The target is bacterial 3-dehydroquinate dehydratase.

Target sequence: MEQRLNILVVHGPNLNLLGQRDRDKYGSLTLGEINEQIRLHAAQLGVEVAFFQSNHEGALIDYFQLETSRAADGVLLNPGALIRYAYSFRQALVDLGKPVMEVHMSDIAKTGVNKQINVLDDVRVGQVCGLKEQSYYEGLQQLVAYILQQRA

Starting minibinder: SLAALNAAANAIIKAMMLVNEEFPGGKGRKEKRKLMKKLKKEFRALQKAQKKARKKAKKKKKKR

The two are predicted to dock like this:
């Protein structure tokens, strides 16, 4: 009866360089270290996670089309700058049909001079920004809570 | 503290899991939804407390 939730943790372009970038915006952890911490946070909740990162929009689209991805319960997603232009990536998430929690390590609200487009606004179930690696941990909590509430 | 708030949030999530396990399927659905609504409210309150605690910690760092 009980099945552990399985969450896809997906990182978009340039996030492979975490640990080598501006510490004030992104913290000091590498992507590998962040993934390990996400795994530990998920384990505390009895939730399983799978990790994927690509700098290529098409690879991210292909990843969401895998049968293993279609079997997942939700997506914890740091899309990076794809939110500003990547409608094909957006469609891949719509077609996947799973809850998407959008996270950003930096505060993306500070970069907008005018109302900037976010192609995921009507796709995501929530958003956590500007907490460095904590954005992932709080995003995971919110995503898991969302899924559990929907299944009530 | 932020650590205590995180632990409380995890405890609420685990309680949600237990509610789903205790009321699987149609029987007790009304009671299940009632309990889940309570847990959702508590979770939202913790999210607000976490946000408030982060703002307080950020002010403390700037003062230094």
């Amino acid at each position: 009866m009980e099945q552990r939730l399985n969450i896809l943790v997906v990182h978009g372009p340039n996030l492979n360089l975490l640990g080598q970038r501006d510490r004030d915006k992104y913290g000091s952890l590498t992507l590998g270290e962040i993934n390990e911490q996400i795994r530990l946070h998920a384990a505390q909740l009895g939730v399983e996670v799978a990790f994927f990162q690509s700098n290529h929009e098409g690879a991210l689209i292909d990843y969401f089309q895998l049968e293993t991805s279609r079997a997942a319960d939700g997506v914890l997603l740091n899309p990076g700058a794809l939110i500003r232009y990547a409608y094909s990536f957006r469609q891949a998430l719509v077609d996947l049909g799973k809850p998407v929690m959008e996270v950003h390590m930096s505060d993306i609200a500070k970069t907008g001079v005018n109302k900037q487009i976010n192609v995921l606004d009507d796709v995501r179930v929530g958003q956590v920004c500007g907490l460095k690696e904590q954005s992932y941990y709080e995003g995971l909590q919110q995503l898991v809570a969302y899924i559990l509430q929907q299944r009530a | 503290s932020l650590a205590a708030l995180n632990a409380a949030a995890n405890a609420i999530i685990k309680a949600m899991m237990l509610v789903n396990e205790e009321f699987p399927g149609g029987k007790g659905r009304k009671e299940k939804r009632k309990l889940m609504k309570k847990l959702k409210k508590e979770f939202r309150a913790l999210q607000k407390a976490q946000k408030k605690a982060r703002k307080k910690a950020k002010k403390k760092k700037k003062k230094r």

Every structure and outcome here is computed, and none is confirmed by experiment.

Problem: Binder Lys14 hydrogen-bonds to the backbone of target Gln44. If the starting design, our first baseline, acquires Lys14 to Val, which way does binding move?

Solution: Downward, by prediction. Valine makes no lasting contact, probably because it is short and has no side-chain donor.

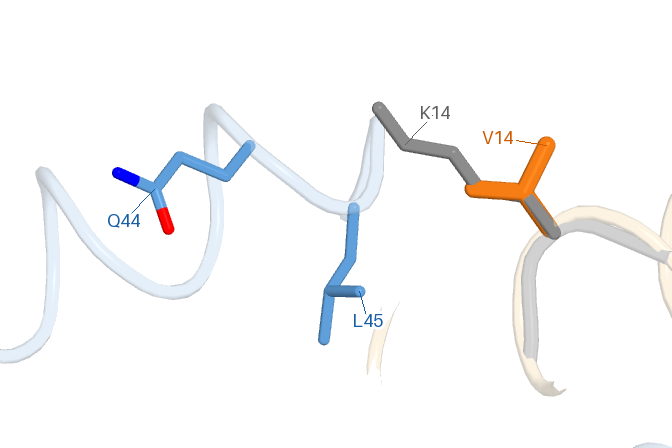
Lys14 to Val near target Gln44 and Leu45, with the old side chain gray, the new orange and target residues blue. Dashes in these pictures mark polar contacts in a single prediction; the text counts only contacts that most of the models share.

Problem: Binder Met16 rests against target Ala145, Leu148 and Gln149. Following Met16 to Tyr, how does the candidate compare with the baseline?

Solution: It is predicted to bind far worse. Tyrosine keeps those partners and hydrogen-bonds to Gln149, but binder Asn10, Asn20 and Phe43 lose contacts. The bulky ring may disturb the surrounding fit.

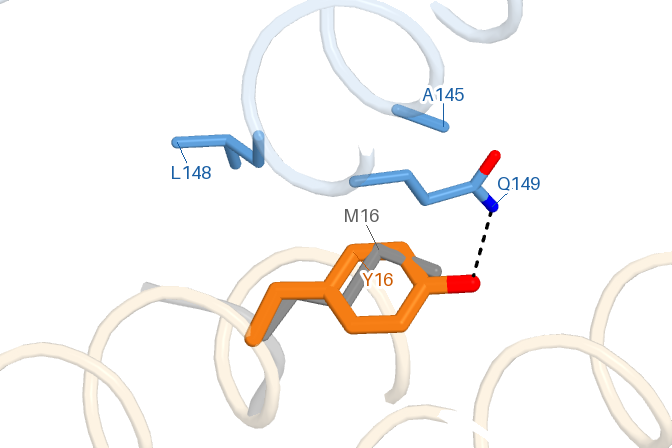
Met16 to Tyr beside target Ala145, Leu148 and Gln149.

Problem: Binder Glu21 lies against like-charged target Glu2, binder Arg33 has no stable partner, and binder Phe43 covers target Gln141, Gln142 and Ala145. Does binding rise after Glu21 to Tyr, Arg33 to Val and Phe43 to Trp?

Solution: No, predicted binding stays about flat, and the baseline stands. Tyr21 grazes Glu2, Val33 stays unengaged, and Trp43 covers the same patch, suggesting room for either aromatic ring.

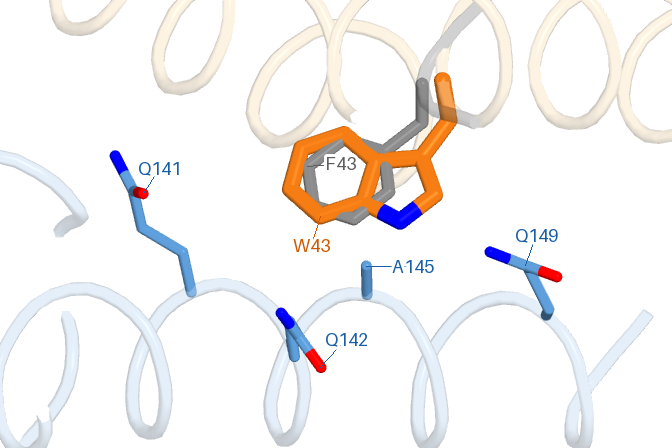
Phe43 to Trp beside target Gln141, Gln142 and Ala145.

Problem: Binder Asn20, on the first helix, hydrogen-bonds to the backbone of target Leu148. What is the expected outcome of Asn20 to Leu?

Solution: Improved binding is predicted, and this becomes the baseline. Leucine nestles against target Leu148, Arg151 and Ala152. Nonpolar packing at this helix end seems worth more than the lost hydrogen bond.

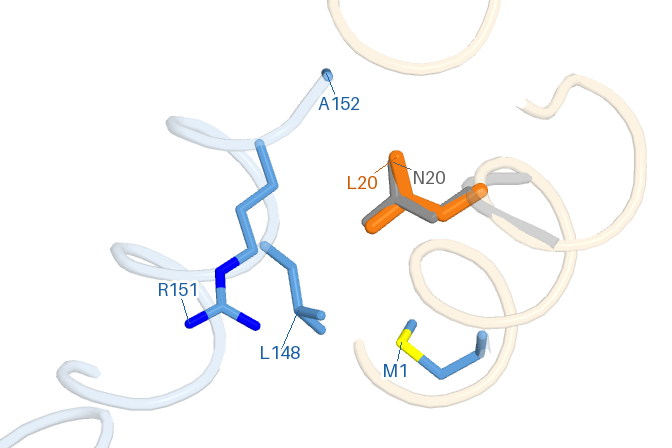
Asn20 to Leu near target Leu148, Arg151 and Ala152.

Problem: Binder Ile13 touches target Leu45 and Gln141, binder Leu20 holds its new patch, and binder Arg54 meets target Leu131 and forms a salt bridge with Glu138. What happens with Ile13 to Val, Leu20 to Gln and Arg54 to Ala?

Solution: Modelled binding deteriorates sharply. Val13 touches target Leu45 and Val144, Gln20 trades packing for the backbone bond asparagine made, and Ala54 loses the salt bridge. Undoing the leucine's gain plausibly contributes, though no swap is isolated.

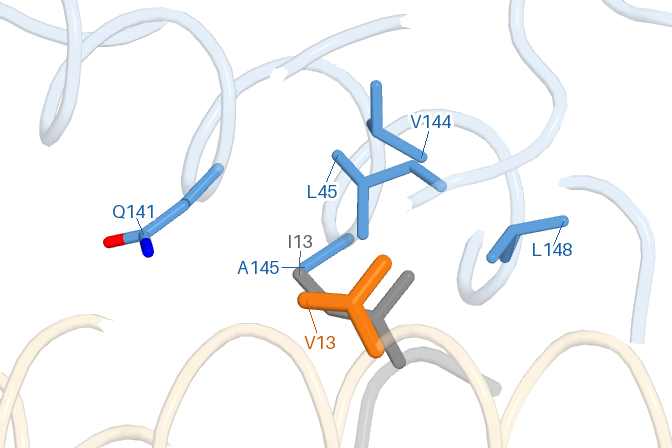
Ile13 to Val near target Leu45, Gln141 and Val144.

Problem: Binder Asn6 and Asn10 hydrogen-bond to target Gln141, with Asn10 also engaging target Gln44 and Leu45. Binder Gln50 brushes target Glu138 and Gln141. Would Asn6 to Leu, Asn10 to Met and Gln50 to Asn loosen the grip?

Solution: Yes, the predicted grip loosens greatly, and the binder cannot be placed reliably. Removing both amides that face Gln141 may be responsible.

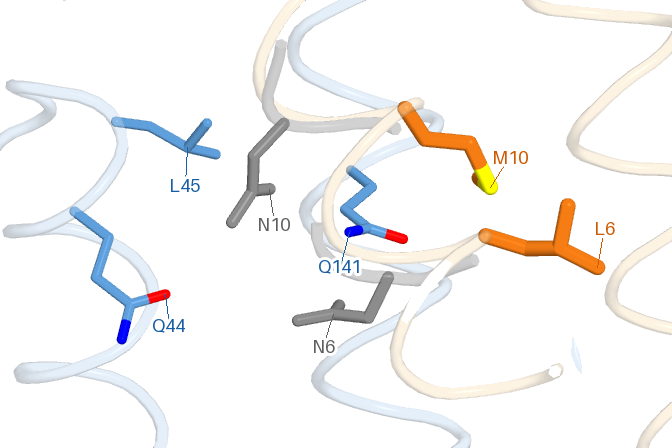
Asn6 to Leu and Asn10 to Met, overlaid on the earlier pose near target Gln44, Leu45 and Gln141.

Problem: Binder Gln47 hydrogen-bonds to target Gln142, while binder Leu20 and Arg54 sit as before. With Leu20 to Ile, Gln47 to Thr and Arg54 to Ile, which way does binding move?

Solution: Downward, in the prediction. Ile20 reaches only target Leu148, Thr47 loses the hydrogen bond, and Ile54 loses the salt bridge. These side chains, branched near the backbone, may lack the reach or shape required, but their effects cannot be separated.

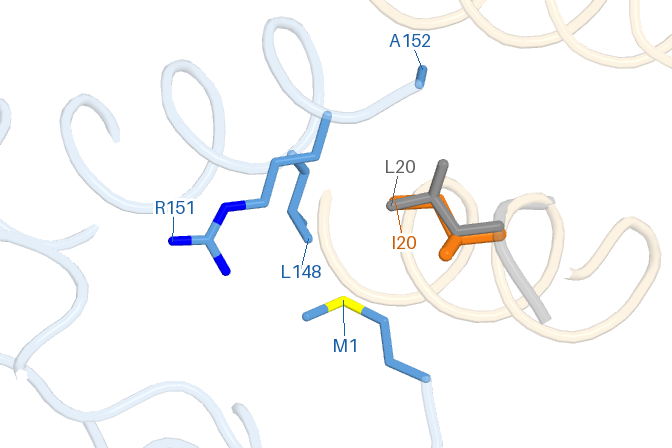
Leu20 to Ile near target Leu148, Arg151 and Ala152.

Problem: Binder Asn6 bonds to target Gln141, Glu21 now touches target Met1, and Arg54 meets target Leu131 and Glu138. Following Asn6 to Tyr, Glu21 to Gln and Arg54 to Trp, how does the candidate compare?

Solution: It is predicted to bind better, and all three swaps enter the baseline. Tyr6 packs and hydrogen-bonds with target His41, Tyr137 and Gln141. Trp54 lies against target Leu131 and Gln134 and bonds to Glu138, while Gln21 disengages. The rings probably help by covering more surface, although neither can be credited alone.

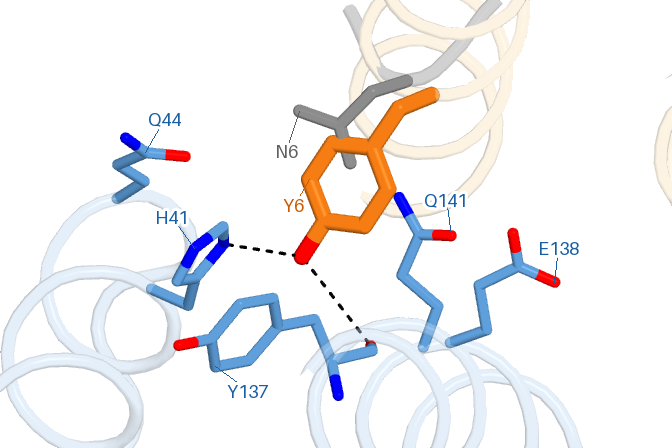
Asn6 to Tyr beside target His41, Tyr137 and Gln141.

Problem: Binder Met16 still contacts target Ala145, Leu148 and Gln149. Does binding rise after Met16 to Leu?

Solution: No, computed binding falls steeply, leaving no trustworthy arrangement to inspect. Since tyrosine also fares badly, this site may need methionine's slender, flexible shape.

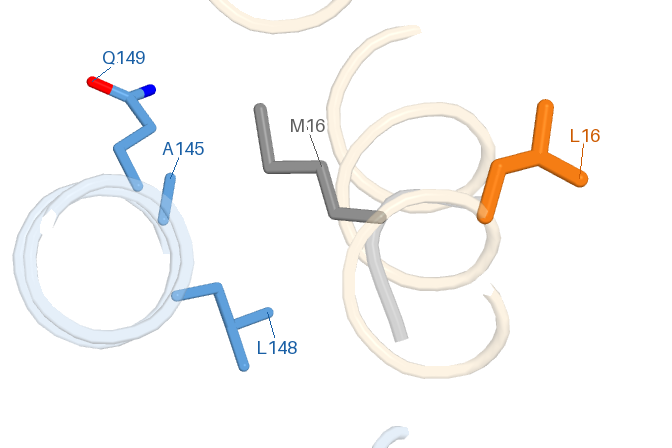
Met16 to Leu, overlaid on the earlier pose near target Ala145, Leu148 and Gln149.

Problem: Binder Lys40, on the second helix, leans on target Gln149. What is the expected outcome of Lys40 to Gln?

Solution: Predicted binding is essentially unchanged, so lysine stays. Glutamine makes the same contact, suggesting that the charge matters little.

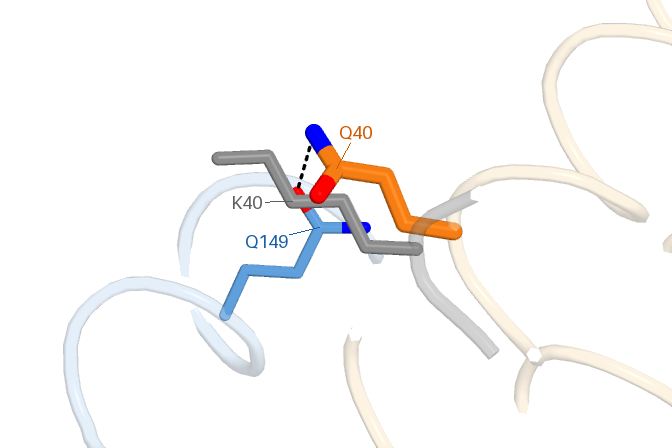
Lys40 to Gln beside target Gln149.

Problem: Binder Gln50 only skims target Glu138 and Gln141. What happens when the binder carries Gln50 to Tyr?

Solution: Modelled binding stays roughly level, and the swap is not kept. Tyrosine bonds to target Gln134 and rests on Glu138, but binder Tyr6, Trp54 and Lys58 lose hydrogen bonds. Gains and losses may cancel.

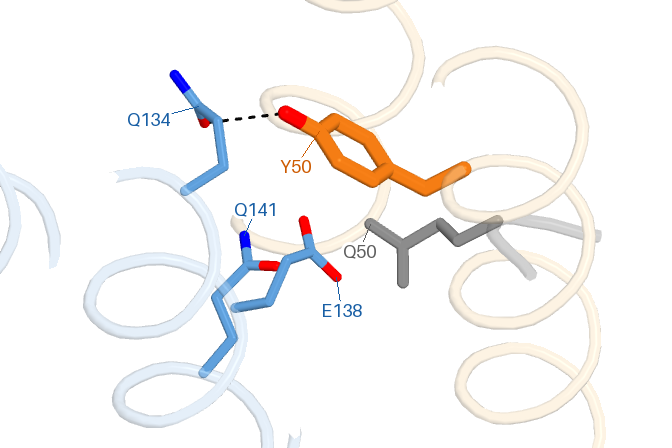
Gln50 to Tyr near target Gln134, Glu138 and Gln141.

Problem: Binder Asn10 hydrogen-bonds to target Gln44 and Gln141 and touches Leu45. Would Asn10 to Thr loosen the grip?

Solution: No, the predicted grip is about the same, and the baseline stands. Threonine retains the Gln141 bond and Leu45 contact, so the Gln44 bond looks dispensable.

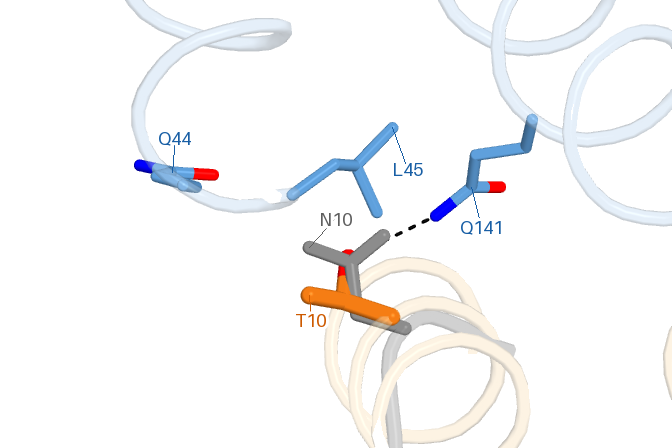
Asn10 to Thr beside target Gln44, Leu45 and Gln141.

Problem: Binder Lys14 engages target Gln44 and Leu45, Met36 lies against target Leu148, Gln149 and Ala152, and binder Gln50 remains peripheral. With Lys14 to Gly, Met36 to Ser and Gln50 to Met, which way does binding move?

Solution: It is expected to drop. Gly14 loses touch, Ser36 scarcely reaches the target, and Met50 adds little. Lost packing is a likely cause, and glycine may also destabilize the helix.

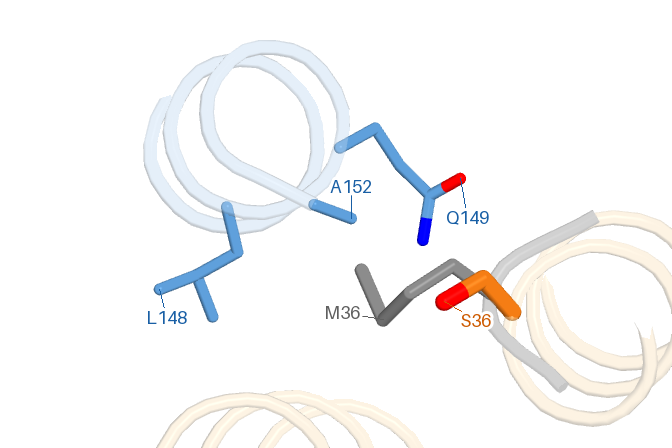
Met36 to Ser near target Leu148, Gln149 and Ala152.

Problem: Binder Lys61 sits near target Lys132, another positive charge. Following Lys61 to Val, how does the candidate compare?

Solution: It is predicted to bind comparably, and lysine stays. Valine finds no partner, and the repulsion it removes is presumably weak.

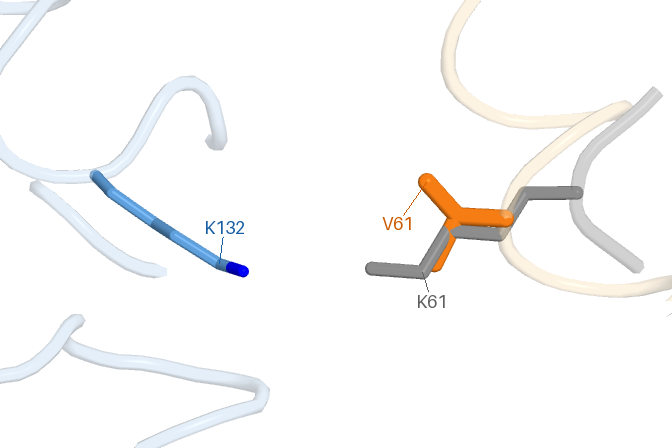
Lys61 to Val near target Lys132.

Problem: Binder Lys58 hydrogen-bonds to the backbone of target Gly130, in a loop. Does binding rise after Lys58 to Glu?

Solution: Yes, computed binding rises, giving a new baseline. Glu58 forms a salt bridge with target Lys132. Among other shifts, binder Trp54 moves its hydrogen bond from target Glu138 to the backbone of Leu131. Pairing opposite charges probably helps seat the helix against this loop.

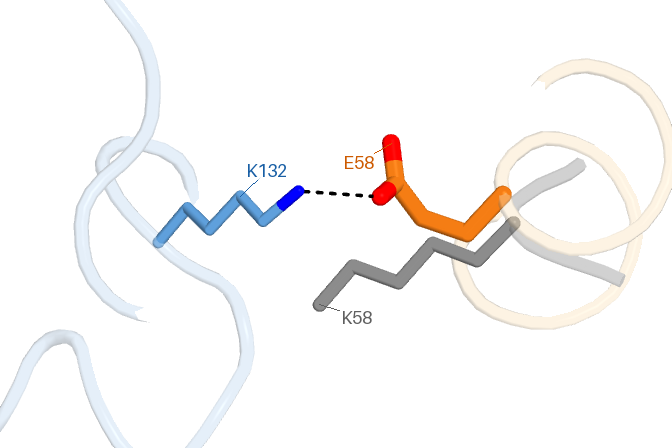
Lys58 to Glu near target Lys132, with the old binder overlaid on the new pose.

Problem: Binder Lys32 touches target Ala152, Met36 meets target Leu148, Gln149 and Ala152, and Trp54 covers target Leu131, Lys132 and Gln134. What is the expected outcome of Lys32 to Leu, Met36 to Glu and Trp54 to Asp?

Solution: Greatly diminished binding is predicted, with no dependable placement of the binder. Putting acids at two packing sites may be the cause, since burying charge is costly.

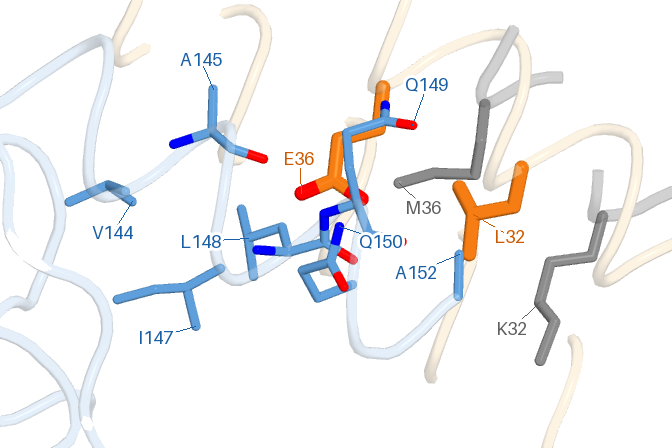
Met36 to Glu and Lys32 to Leu, overlaid on the earlier pose near target Leu148, Gln149 and Ala152.

Problem: Binder Trp54 covers that same patch and bonds to the backbone of target Leu131. What happens with Trp54 to Phe?

Solution: Modelled binding deteriorates. Phenylalanine keeps the packing partners but lacks the ring NH, so tryptophan's hydrogen bond, its larger surface or both probably matter.

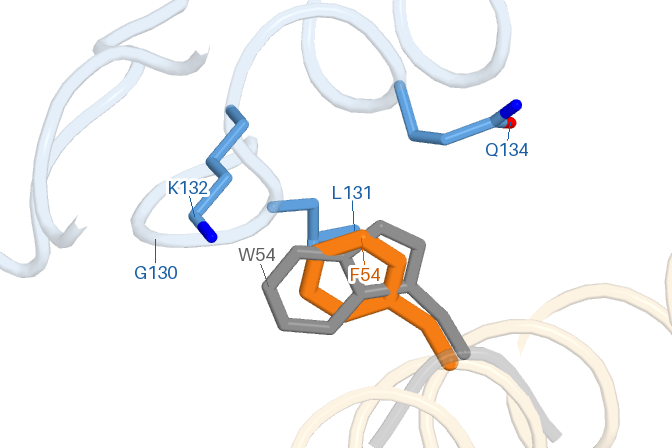
Trp54 to Phe beside target Leu131, Lys132 and Gln134.

The best design carries Asn6 to Tyr, Asn20 to Leu, Glu21 to Gln, Arg54 to Trp and Lys58 to Glu, and is predicted to bind far better than the start.

Final sequence: SLAALYAAANAIIKAMMLVLQEFPGGKGRKEKRKLMKKLKKEFRALQKAQKKAWKKAEKKKKKR

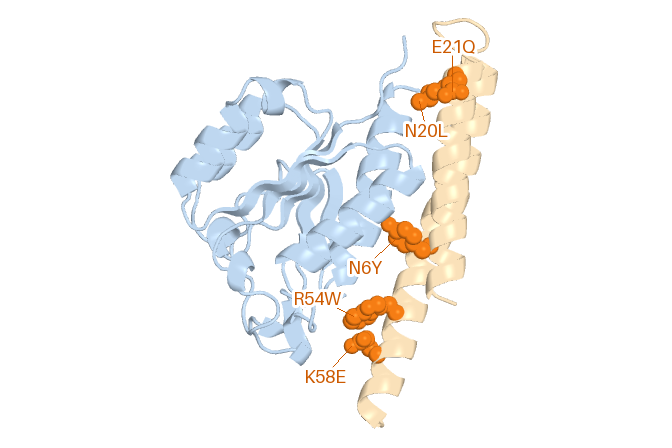
The final complex, with the target pale blue, the binder pale orange and changed side chains as orange spheres.

The predictions favor a binder whose two helices pack along the target helix bearing Gln141, Ala145 and Leu148. Binder Met16, Leu20 and Met36 supply nonpolar contact toward its end, with Ile13 and an aromatic ring at position 43 near its middle. Around target Gln141, they favor binder Tyr6 and a small hydrogen-bonding residue at position 10, with Lys14 reaching target Gln44. At the target's Leu131 and Lys132 loop, they favor binder Trp54, a broad ring with a donor, and the negative charge of Glu58.

They disfavor tyrosine or leucine at binder position 16, valine at 14 and phenylalanine at 54. On the weaker evidence of combined swaps, they also discourage making both 6 and 10 nonpolar, shrinking 36, or putting acids at 36 and 54.